Biochemist: An arginine on a loop of our target, 2,3-dihydro-2,3-dihydroxybenzoate dehydrogenase from Alcaligenaceae, meets acidic and aromatic side chains of a 63-residue helical minibinder.

The target is: MYPEFQQQHVLISGAASGIGENVAQQLLALGARLTIIDLHADALNALAAQYPEHVLALGCDVGDFDAVANVVSQAEARFGSIDKLVCAAGRLQMGDITDLSAEQWQKTFTTNTNGVFNLCHHVGLRMKAQKRGAIVNISSNAATSPRMSMGAYAASKAAVTQMSRCLALELAAYNVRVNVVSPGSTDTPMQQAMWQQGSSRETVIAGSGPHYRLGIPLQKIATPAEIANGVLYLLSDQASHITLHDLRIDGGATLDQ

The starting binder is: SKEERYKEIARLLLKYAESDGVKTVDDLETILYMEWEQMANLYGDEFPAIDKYAKKFIEEKNK

A model of the two together, with the target as the first chain:
């Protein structure tokens, strides 16, 4: 479906699990060459072993500006110019805002907001010079729809969304597109295991008035592949006239807010 | 009791997290953050207690 990904170099953060892992798997099936990063390289070993000629797996704390610069240099040494960037790494610290320590708040922003900045800075500089590229940053529907006990996370993801839109405007003149994917509830392997143990997905689908949750109009929970399909589309040449966009993939759960 | 149910859920979630290489609270909060967000969606206002037990169990195992 996307012949251009064959031979392209894609850098993916947060590739050890979730949406980042599914994006990596789909791109590898299409013949892409990947630099994949997550906090510990061990978490990437299975995918790297499966595709040893097409995968460079590196451990990196994306919140470390100089470590990210080093990862980008290693990626270029291994596979040449980076054609696409997917920022899916993040951190979730539960807690009411009034209960969070300053350190918990700072760590959330360091990973989520500064980590996306670090990757976009180092990779975006190169894409600007080469006058081609596409970036997709993973936000969350929590960025625009508030959630109890997730305030630091939600705020950090809102910052990612707006920073991405600013970057898209700045890089447009250089033939670089920047878009955001904001997932809603996603039926990940951990959630699938909980369904098998008798938990009810109907509480997520129906919502809850007492908990101020609207539910999911499409009457199902998205698969990781459904989120990754949006990511691949926005990276692809079929999205050549799409930039600055925040693609919400939440089954209507936030009424496009 | 509610507390025993929350502990049992926390243990089940950690069994799954360990199969993905999670060894520390920091791993849980970063490597699996998207999965953890989905568990917060699933358990709603019960999840803060489940989260607390899960993190306590990780710390106890690492001693």
């Amino acid at each position: 479906m996307y012949p251009e990904f064959q031979q392209q170099h894609v850098l993916i953060s947060g590739a050890a699990s979730g949406i980042g892992e599914n994006v990596a798997q789909q791109l590898l099936a299409l013949g892409a060459r990947l630099t994949i990063i997550d906090l510990h390289a061990d978490a990437l070993n299975a995918l790297a072993a499966q595709y040893p000629e097409h995968v460079l797996a590196l451990g990196c704390d994306v919140g470390d500006f100089d470590a990210v610069a080093n990862v980008v240099s290693q990626a270029e040494a291994r596979f040449g110019s980076i054609d696409k960037l997917v920022c899916a790494a993040g951190r979730l610290q539960m807690g009411d805002i009034t209960d969070l320590s300053a350190e918990q708040w700072q760590k959330t922003f360091t990973t989520n907001t500064n980590g996306v900045f670090n990757l976009c800075h180092h990779v975006g500089l190169r894409m600007k010079a080469q006058k081609r590229g596409a970036i997709v940053n993973i936000s969350s529907n929590a960025a625009t729809s508030p959630r109890m006990s997730m305030g630091a996370y939600a705020a950090s993801k809102a910052a990612v969304t707006q920073m991405s839109r600013c970057l898209a405007l700045e890089l447009a003149a250089y033939n670089v597109r920047v878009n955001v994917v904001s997932p809603g509830s996603t039926d990940t392997p951990m959630q699938q295991a909980m369904w098998q143990q008798g938990s009810s997905r109907e509480t997520v689908i129906a919502g809850s008035g007492p908990h101020y949750r609207l539910g999911i109009p499409l009457q199902k929970i998205a698969t990781p592949a459904e989120i990754a399909n949006g990511v691949l589309y926005l990276l692809s040449d079929q999205a050549s006239h799409i930039t600055l966009h925040d693609l919400r993939i939440d089954g209507g759960a936030t009424l496009d807010q | 009791s509610k507390e025993e149910r929350y502990k049992e859920i926390a243990r089940l979630l950690l069994k799954y997290a360990e199969s993905d290489g999670v060894k520390t609270v920091d791993d849980l909060e970063t490597i699996l953050y998207m999965e953890w967000e989905q568990m917060a969606n699933l358990y709603g206002d019960e999840f803060p207690a489940i989260d607390k037990y899960a993190k306590k169990f990780i710390e106890e195992k690492n001693k």

Structural biologist: That is target R91, facing the binder's second helix. All structures and effects on binding here are computed predictions, not measurements.

Biochemist: Binder E29, on helix 2, forms a salt bridge with R91 and a backbone hydrogen bond with target L92. Where does E29L stand against the starting baseline?

Structural biologist: Far behind in predicted binding, with no reliable placement on the target. Leucine keeps the backbone groups, so the missing charge is the likelier cause.

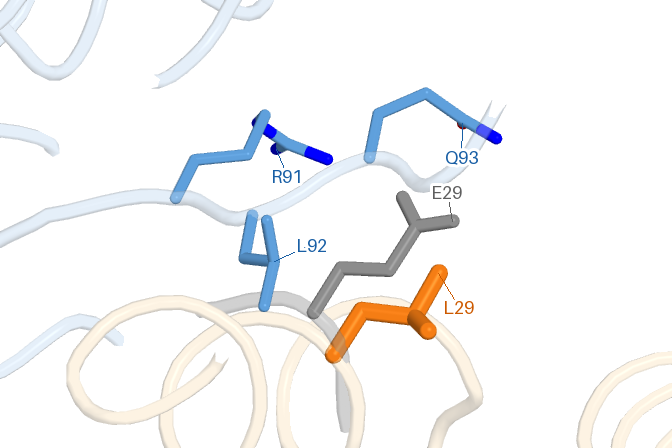
E29L overlaid on the baseline pose, with the old side chain gray, the new one orange and target R91, L92 and Q93 blue. Throughout, dashed lines are the polar contacts of just the one model drawn; some don't hold up in repeat predictions, and the text doesn't count them.

Biochemist: Binder E35, on the same helix, hydrogen-bonds to target T188 and the M190 backbone. Does E35L make the association less stable?

Structural biologist: Yes, much less stable, by prediction. No dependable pose emerges, probably because leucine cannot accept hydrogen bonds from this polar spot.

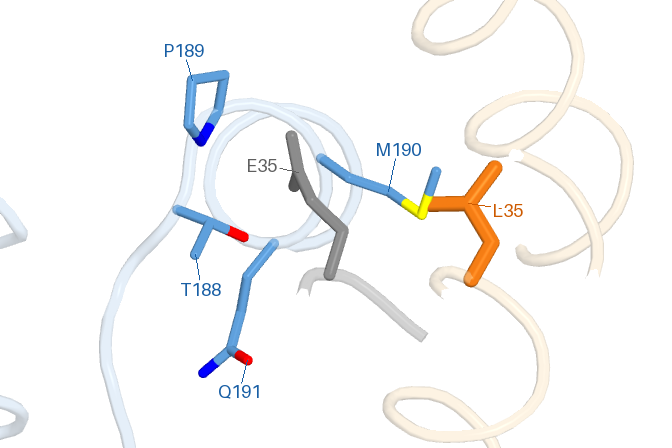
E35L overlaid on the baseline pose, near target T188, P189, M190 and Q191.

Biochemist: Binder L32, on helix 2, only grazes target S17 and M190. Tighter or looser after L32V?

Structural biologist: Tighter, as modelled, so it becomes the baseline. Valine makes no lasting target contact, and binder Y33 and N41 lose touch with target L92 and S185, respectively. The contacts don't explain the gain.

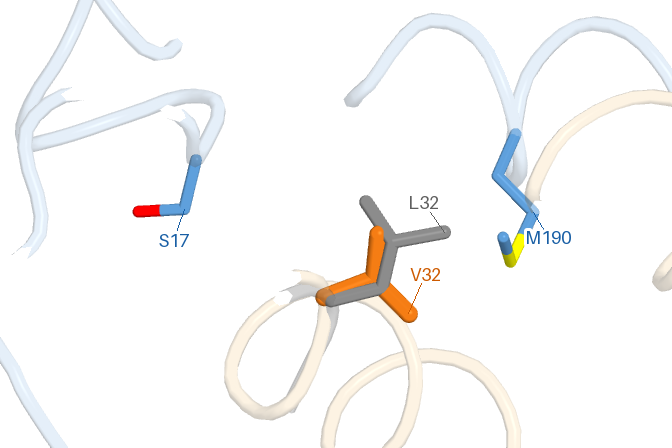
L32V beside target S17 and M190.

Biochemist: Neighbouring I31 brushes target A16, S17, D38 and H40. Should I31W go into affinity maturation?

Structural biologist: No, it is predicted to undermine binding severely. The binder has no convincing pose, perhaps because the indole is too bulky to fit against those loops.

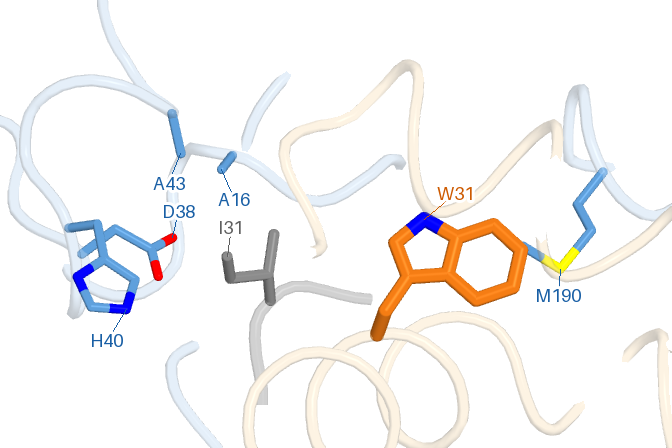
I31W overlaid on the baseline pose, near target A16, D38, H40, A43 and M190.

Biochemist: Binder D51, on helix 3, rests against target M94. Where does D51S rank?

Structural biologist: Far behind the baseline in computed binding. Serine loses M94, while binder E37 trades a hydrogen bond to target S140 for a salt bridge to R147. The interface may shift, though the size of the loss is hard to explain.

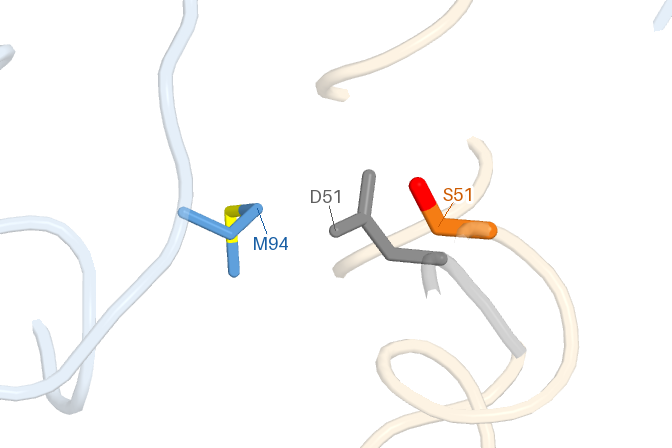
D51S beside target M94.

Biochemist: In this baseline, binder E29 pairs with target R91 and also leans on L92 and Q93. Does E29H destabilize the complex?

Structural biologist: Yes, predicted stability falls sharply. Histidine keeps the L92 backbone bond and hydrogen-bonds to Q93, but merely touches R91, and binder D26 loses its bridge to target K107. As with leucine, the negative charge seems to be what is missing.

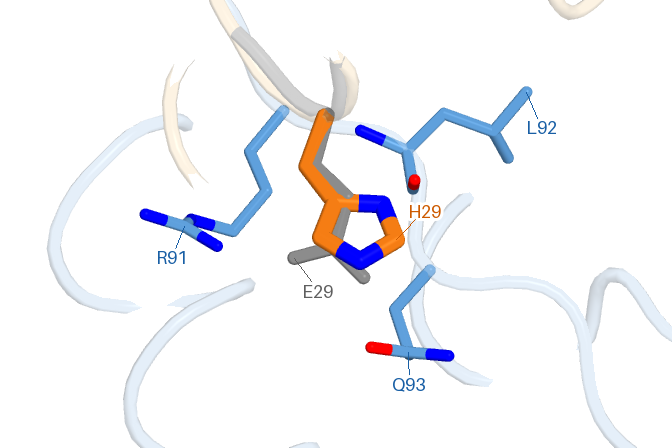
E29H with target R91, L92 and Q93.

Biochemist: Binder Y33, on helix 2, lies against target A88 through R91 and Y153, hydrogen-bonding to K157 and the A88 backbone. Tighter or looser with Y33T?

Structural biologist: Much looser, in the prediction. Threonine bonds to the target's G90 backbone and touches R91 and L92, but no longer reaches A88, Y153 or K157. It is probably too short for the pocket.

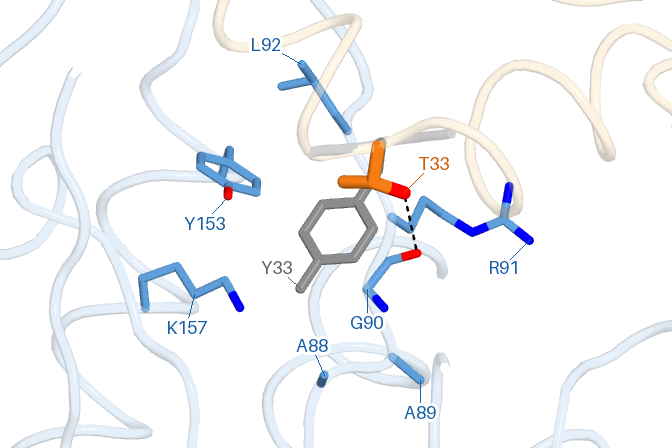
Y33T with target A88 through L92, Y153 and K157.

Biochemist: On helix 1, binder L13 sits against target M190 and M194. Is L13I worth including in affinity maturation?

Structural biologist: It is optional, since predicted binding hardly changes, and the baseline keeps leucine. Isoleucine touches the same methionines, as one might expect of a similarly hydrophobic isomer.

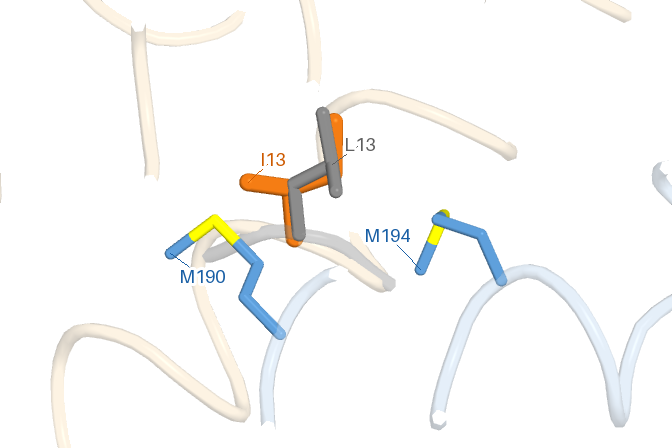
L13I with target M190 and M194.

Biochemist: Y33A removes the binder ring lying between the target's A88 loop and Y153. Where does that variant stand?

Structural biologist: Far behind the baseline in modelled binding. Alanine touches only target R91. Like threonine, it presumably leaves the pocket largely empty.

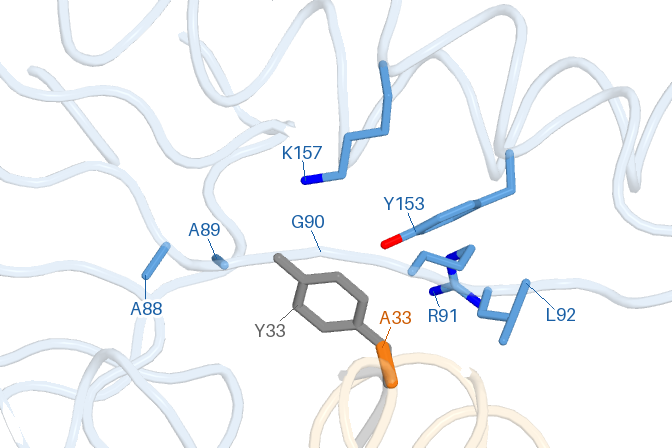
Y33A with target A88 through L92, Y153 and K157.

Biochemist: Binder D26, early in helix 2, forms salt bridges with target R91 and K107. Is the association less stable with D26A?

Structural biologist: Yes, it is predicted to be less stable, though the drop is smaller than for the E29 edits. Alanine has no persistent target contact, and losing the attraction to that basic patch likely explains the cost.

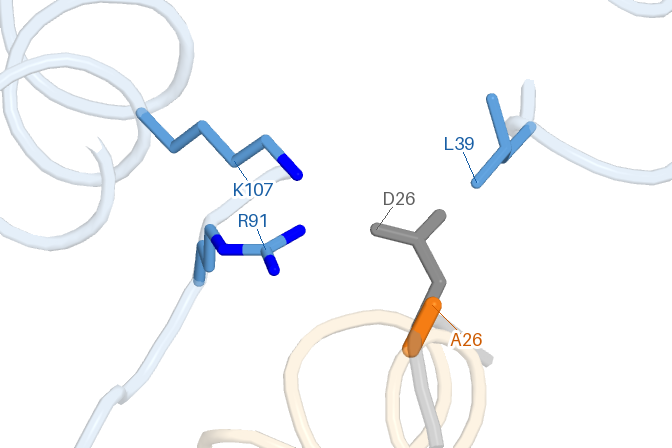
D26A with target L39, R91 and K107.

Biochemist: D51Y puts an aromatic ring where the binder's aspartate meets target M94. Tighter or looser?

Structural biologist: Far looser, by computation, with no trustworthy pose. Rings often pack well against methionine, yet both tyrosine and serine fare badly here. Aspartate's size or charge may matter in a way the contacts don't reveal.

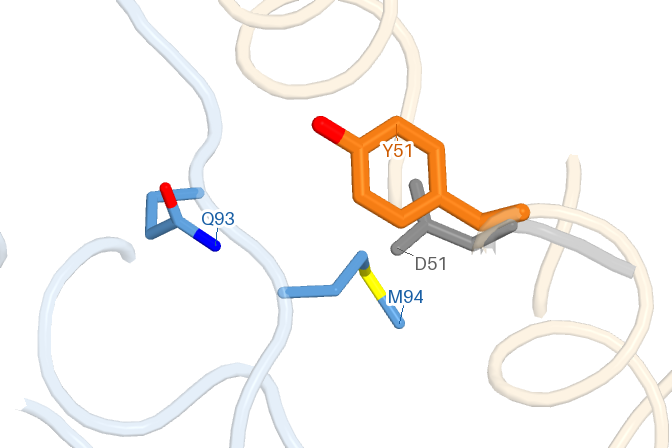
D51Y overlaid on the baseline pose, near target Q93 and M94.

Biochemist: Binder Y43, late in helix 2, touches target M194 and hydrogen-bonds to S199. Should Y43T go forward?

Structural biologist: No, it is expected to weaken binding greatly. The binder's placement becomes uncertain, plausibly because threonine's hydroxyl cannot reach as far and no ring remains to cover the methionine.

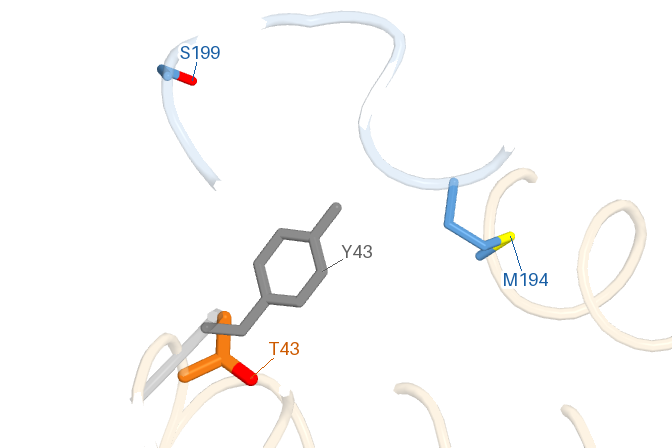
Y43T with target M194 and S199.

Biochemist: Binder M34, midway along helix 2, nestles against target I19, A88 and I138. Where does M34F land?

Structural biologist: Ahead in predicted binding, so it joins L32V in the baseline. Phenylalanine keeps target I19 and now meets P183, T186 and T188, suggesting that a rigid ring fills this hollow better. Binder E35 and N41 also pick up hydrogen bonds, while binder Y33 loses its bond to target K157.

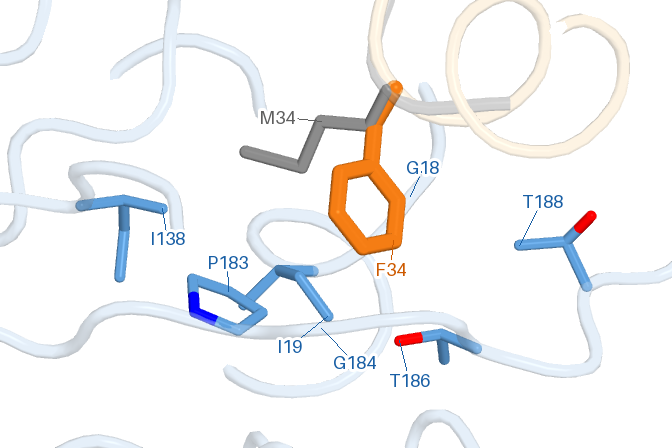
M34F with target G18, I19, I138, P183, G184, T186 and T188.

Biochemist: L13A trims the binder leucine that touches target M190 and M194. Does the complex become less stable?

Structural biologist: No, computed stability is about the same, and leucine stays. Alanine retains only M190, while binder L12 gains contact with target A193. Taken with isoleucine, this suggests the position tolerates different sizes.

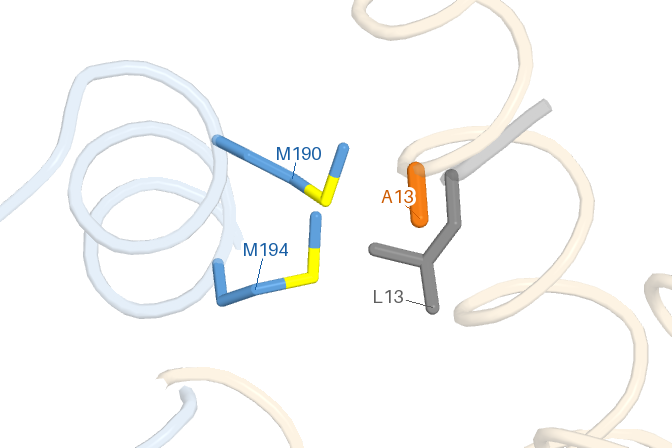
L13A with target M190 and M194.

Biochemist: Binder L42, on helix 2, tucks among target M194, W195, S199 and V204. Tighter or looser after L42S?

Structural biologist: Much looser, as predicted by the modelling, and without a credible pose. A small polar serine probably cannot cover this mostly hydrophobic patch.

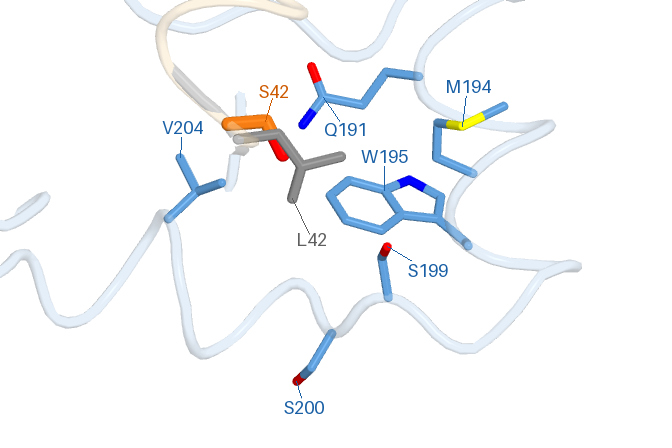
L42S overlaid on the baseline pose, near target Q191, M194, W195, S199, S200 and V204.

Biochemist: With F34 beside it, binder Y33 still bonds to the target's A88 backbone and contacts A89 through R91 and Y153. Should Y33T enter affinity maturation on this background?

Structural biologist: No, predicted binding again suffers heavily. Threonine settles against target G90, R91 and L92, out of reach of Y153. This baseline already lacks the bond to target K157, so the lost ring packing and A88 bond are the likelier causes.

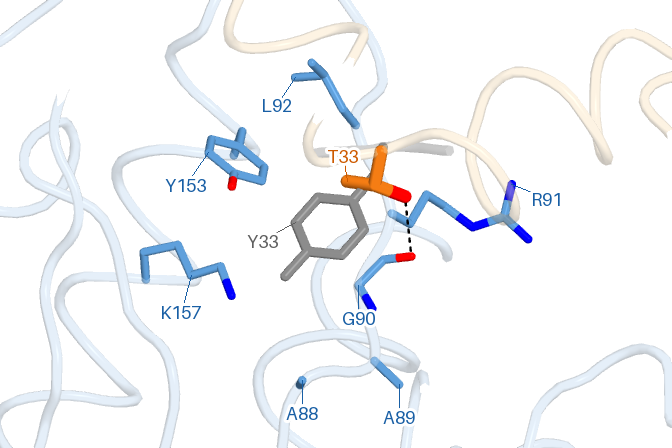
Y33T with target A88 through L92, Y153 and K157.

Biochemist: Binder E35 both touches and hydrogen-bonds to target T188 and M190. How does E35F compare with the baseline?

Structural biologist: It falls far behind in computed binding, with no well-defined pose. Phenylalanine and leucine both offer packing without hydrogen bonds, which points to glutamate's polar end as the important part.

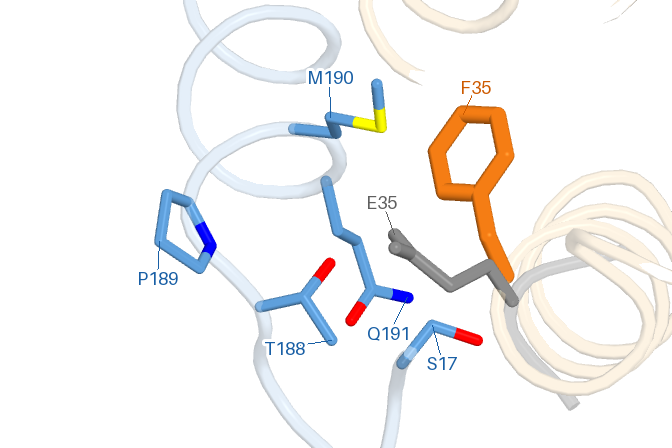
E35F overlaid on the baseline pose, near target S17 and T188 through Q191.

Biochemist: Binder D20, on helix 1, only skims target S17 and A43. Does D20K make the association less stable?

Structural biologist: No, it is predicted to become more stable, and the edit is kept. Lysine forms a salt bridge with target E21, bonds to the A16 backbone and rests on S17. Reversing the charge near E21 probably turns repulsion into attraction. Binder Y16 also moves from target A193 to P189, and binder V32 meets target M190.

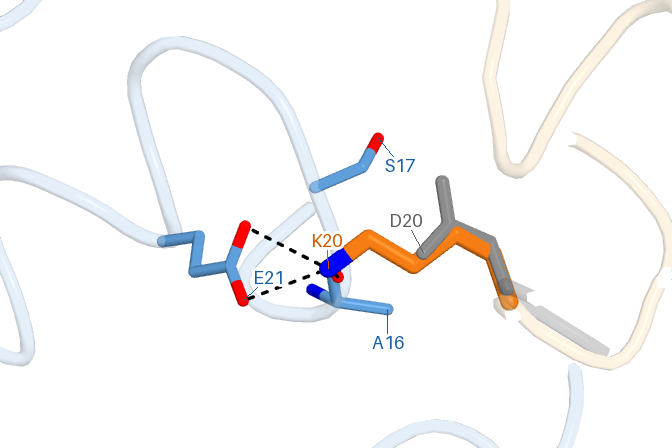
D20K with target A16, S17 and E21.

Biochemist: Which design ranks highest overall?

Structural biologist: L32V+M34F+D20K, far ahead of the start in predicted binding and with a confidently modelled interface.

Its sequence is: SKEERYKEIARLLLKYAESKGVKTVDDLETIVYFEWEQMANLYGDEFPAIDKYAKKFIEEKNK

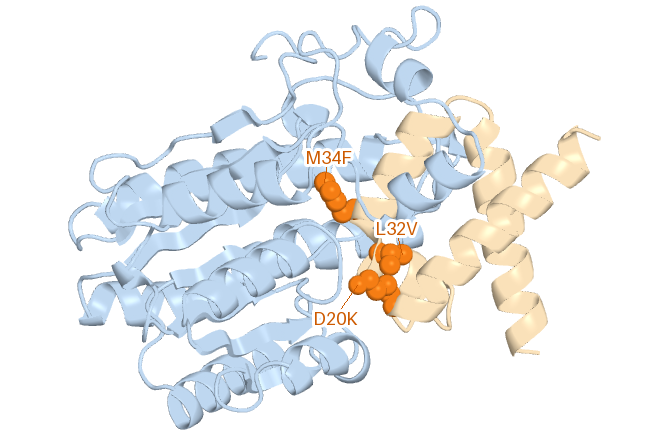
The final complex, with the target pale blue, the binder pale orange and the side chains changed by L32V+M34F+D20K as orange spheres.

Biochemist: So what does this target want from a binder?

Structural biologist: The predictions favor an interface carried by helix 2. They call for acidic side chains at binder positions 26 and especially 29, facing the basic patch around target R91, and for glutamate at 35 to hydrogen-bond with target T188 and the M190 backbone. They prefer tyrosine at 33, reaching target A88 and Y153, and phenylalanine at 34, between target I19 and P183. Binder L42 and Y43 cover the surface around target M194.

On helix 1, lysine at 20 complements target E21, while position 13 accepts leucine, isoleucine or alanine. Valine at 32 and aspartate at 51 are favored for less clear reasons. The predictions argue against removing the acids, shrinking the side chains at 33, 42 or 43, or putting tryptophan at 31. Added bulk appears to suit the hollow by position 34, but it does not seem to replace a salt bridge or hydrogen bond.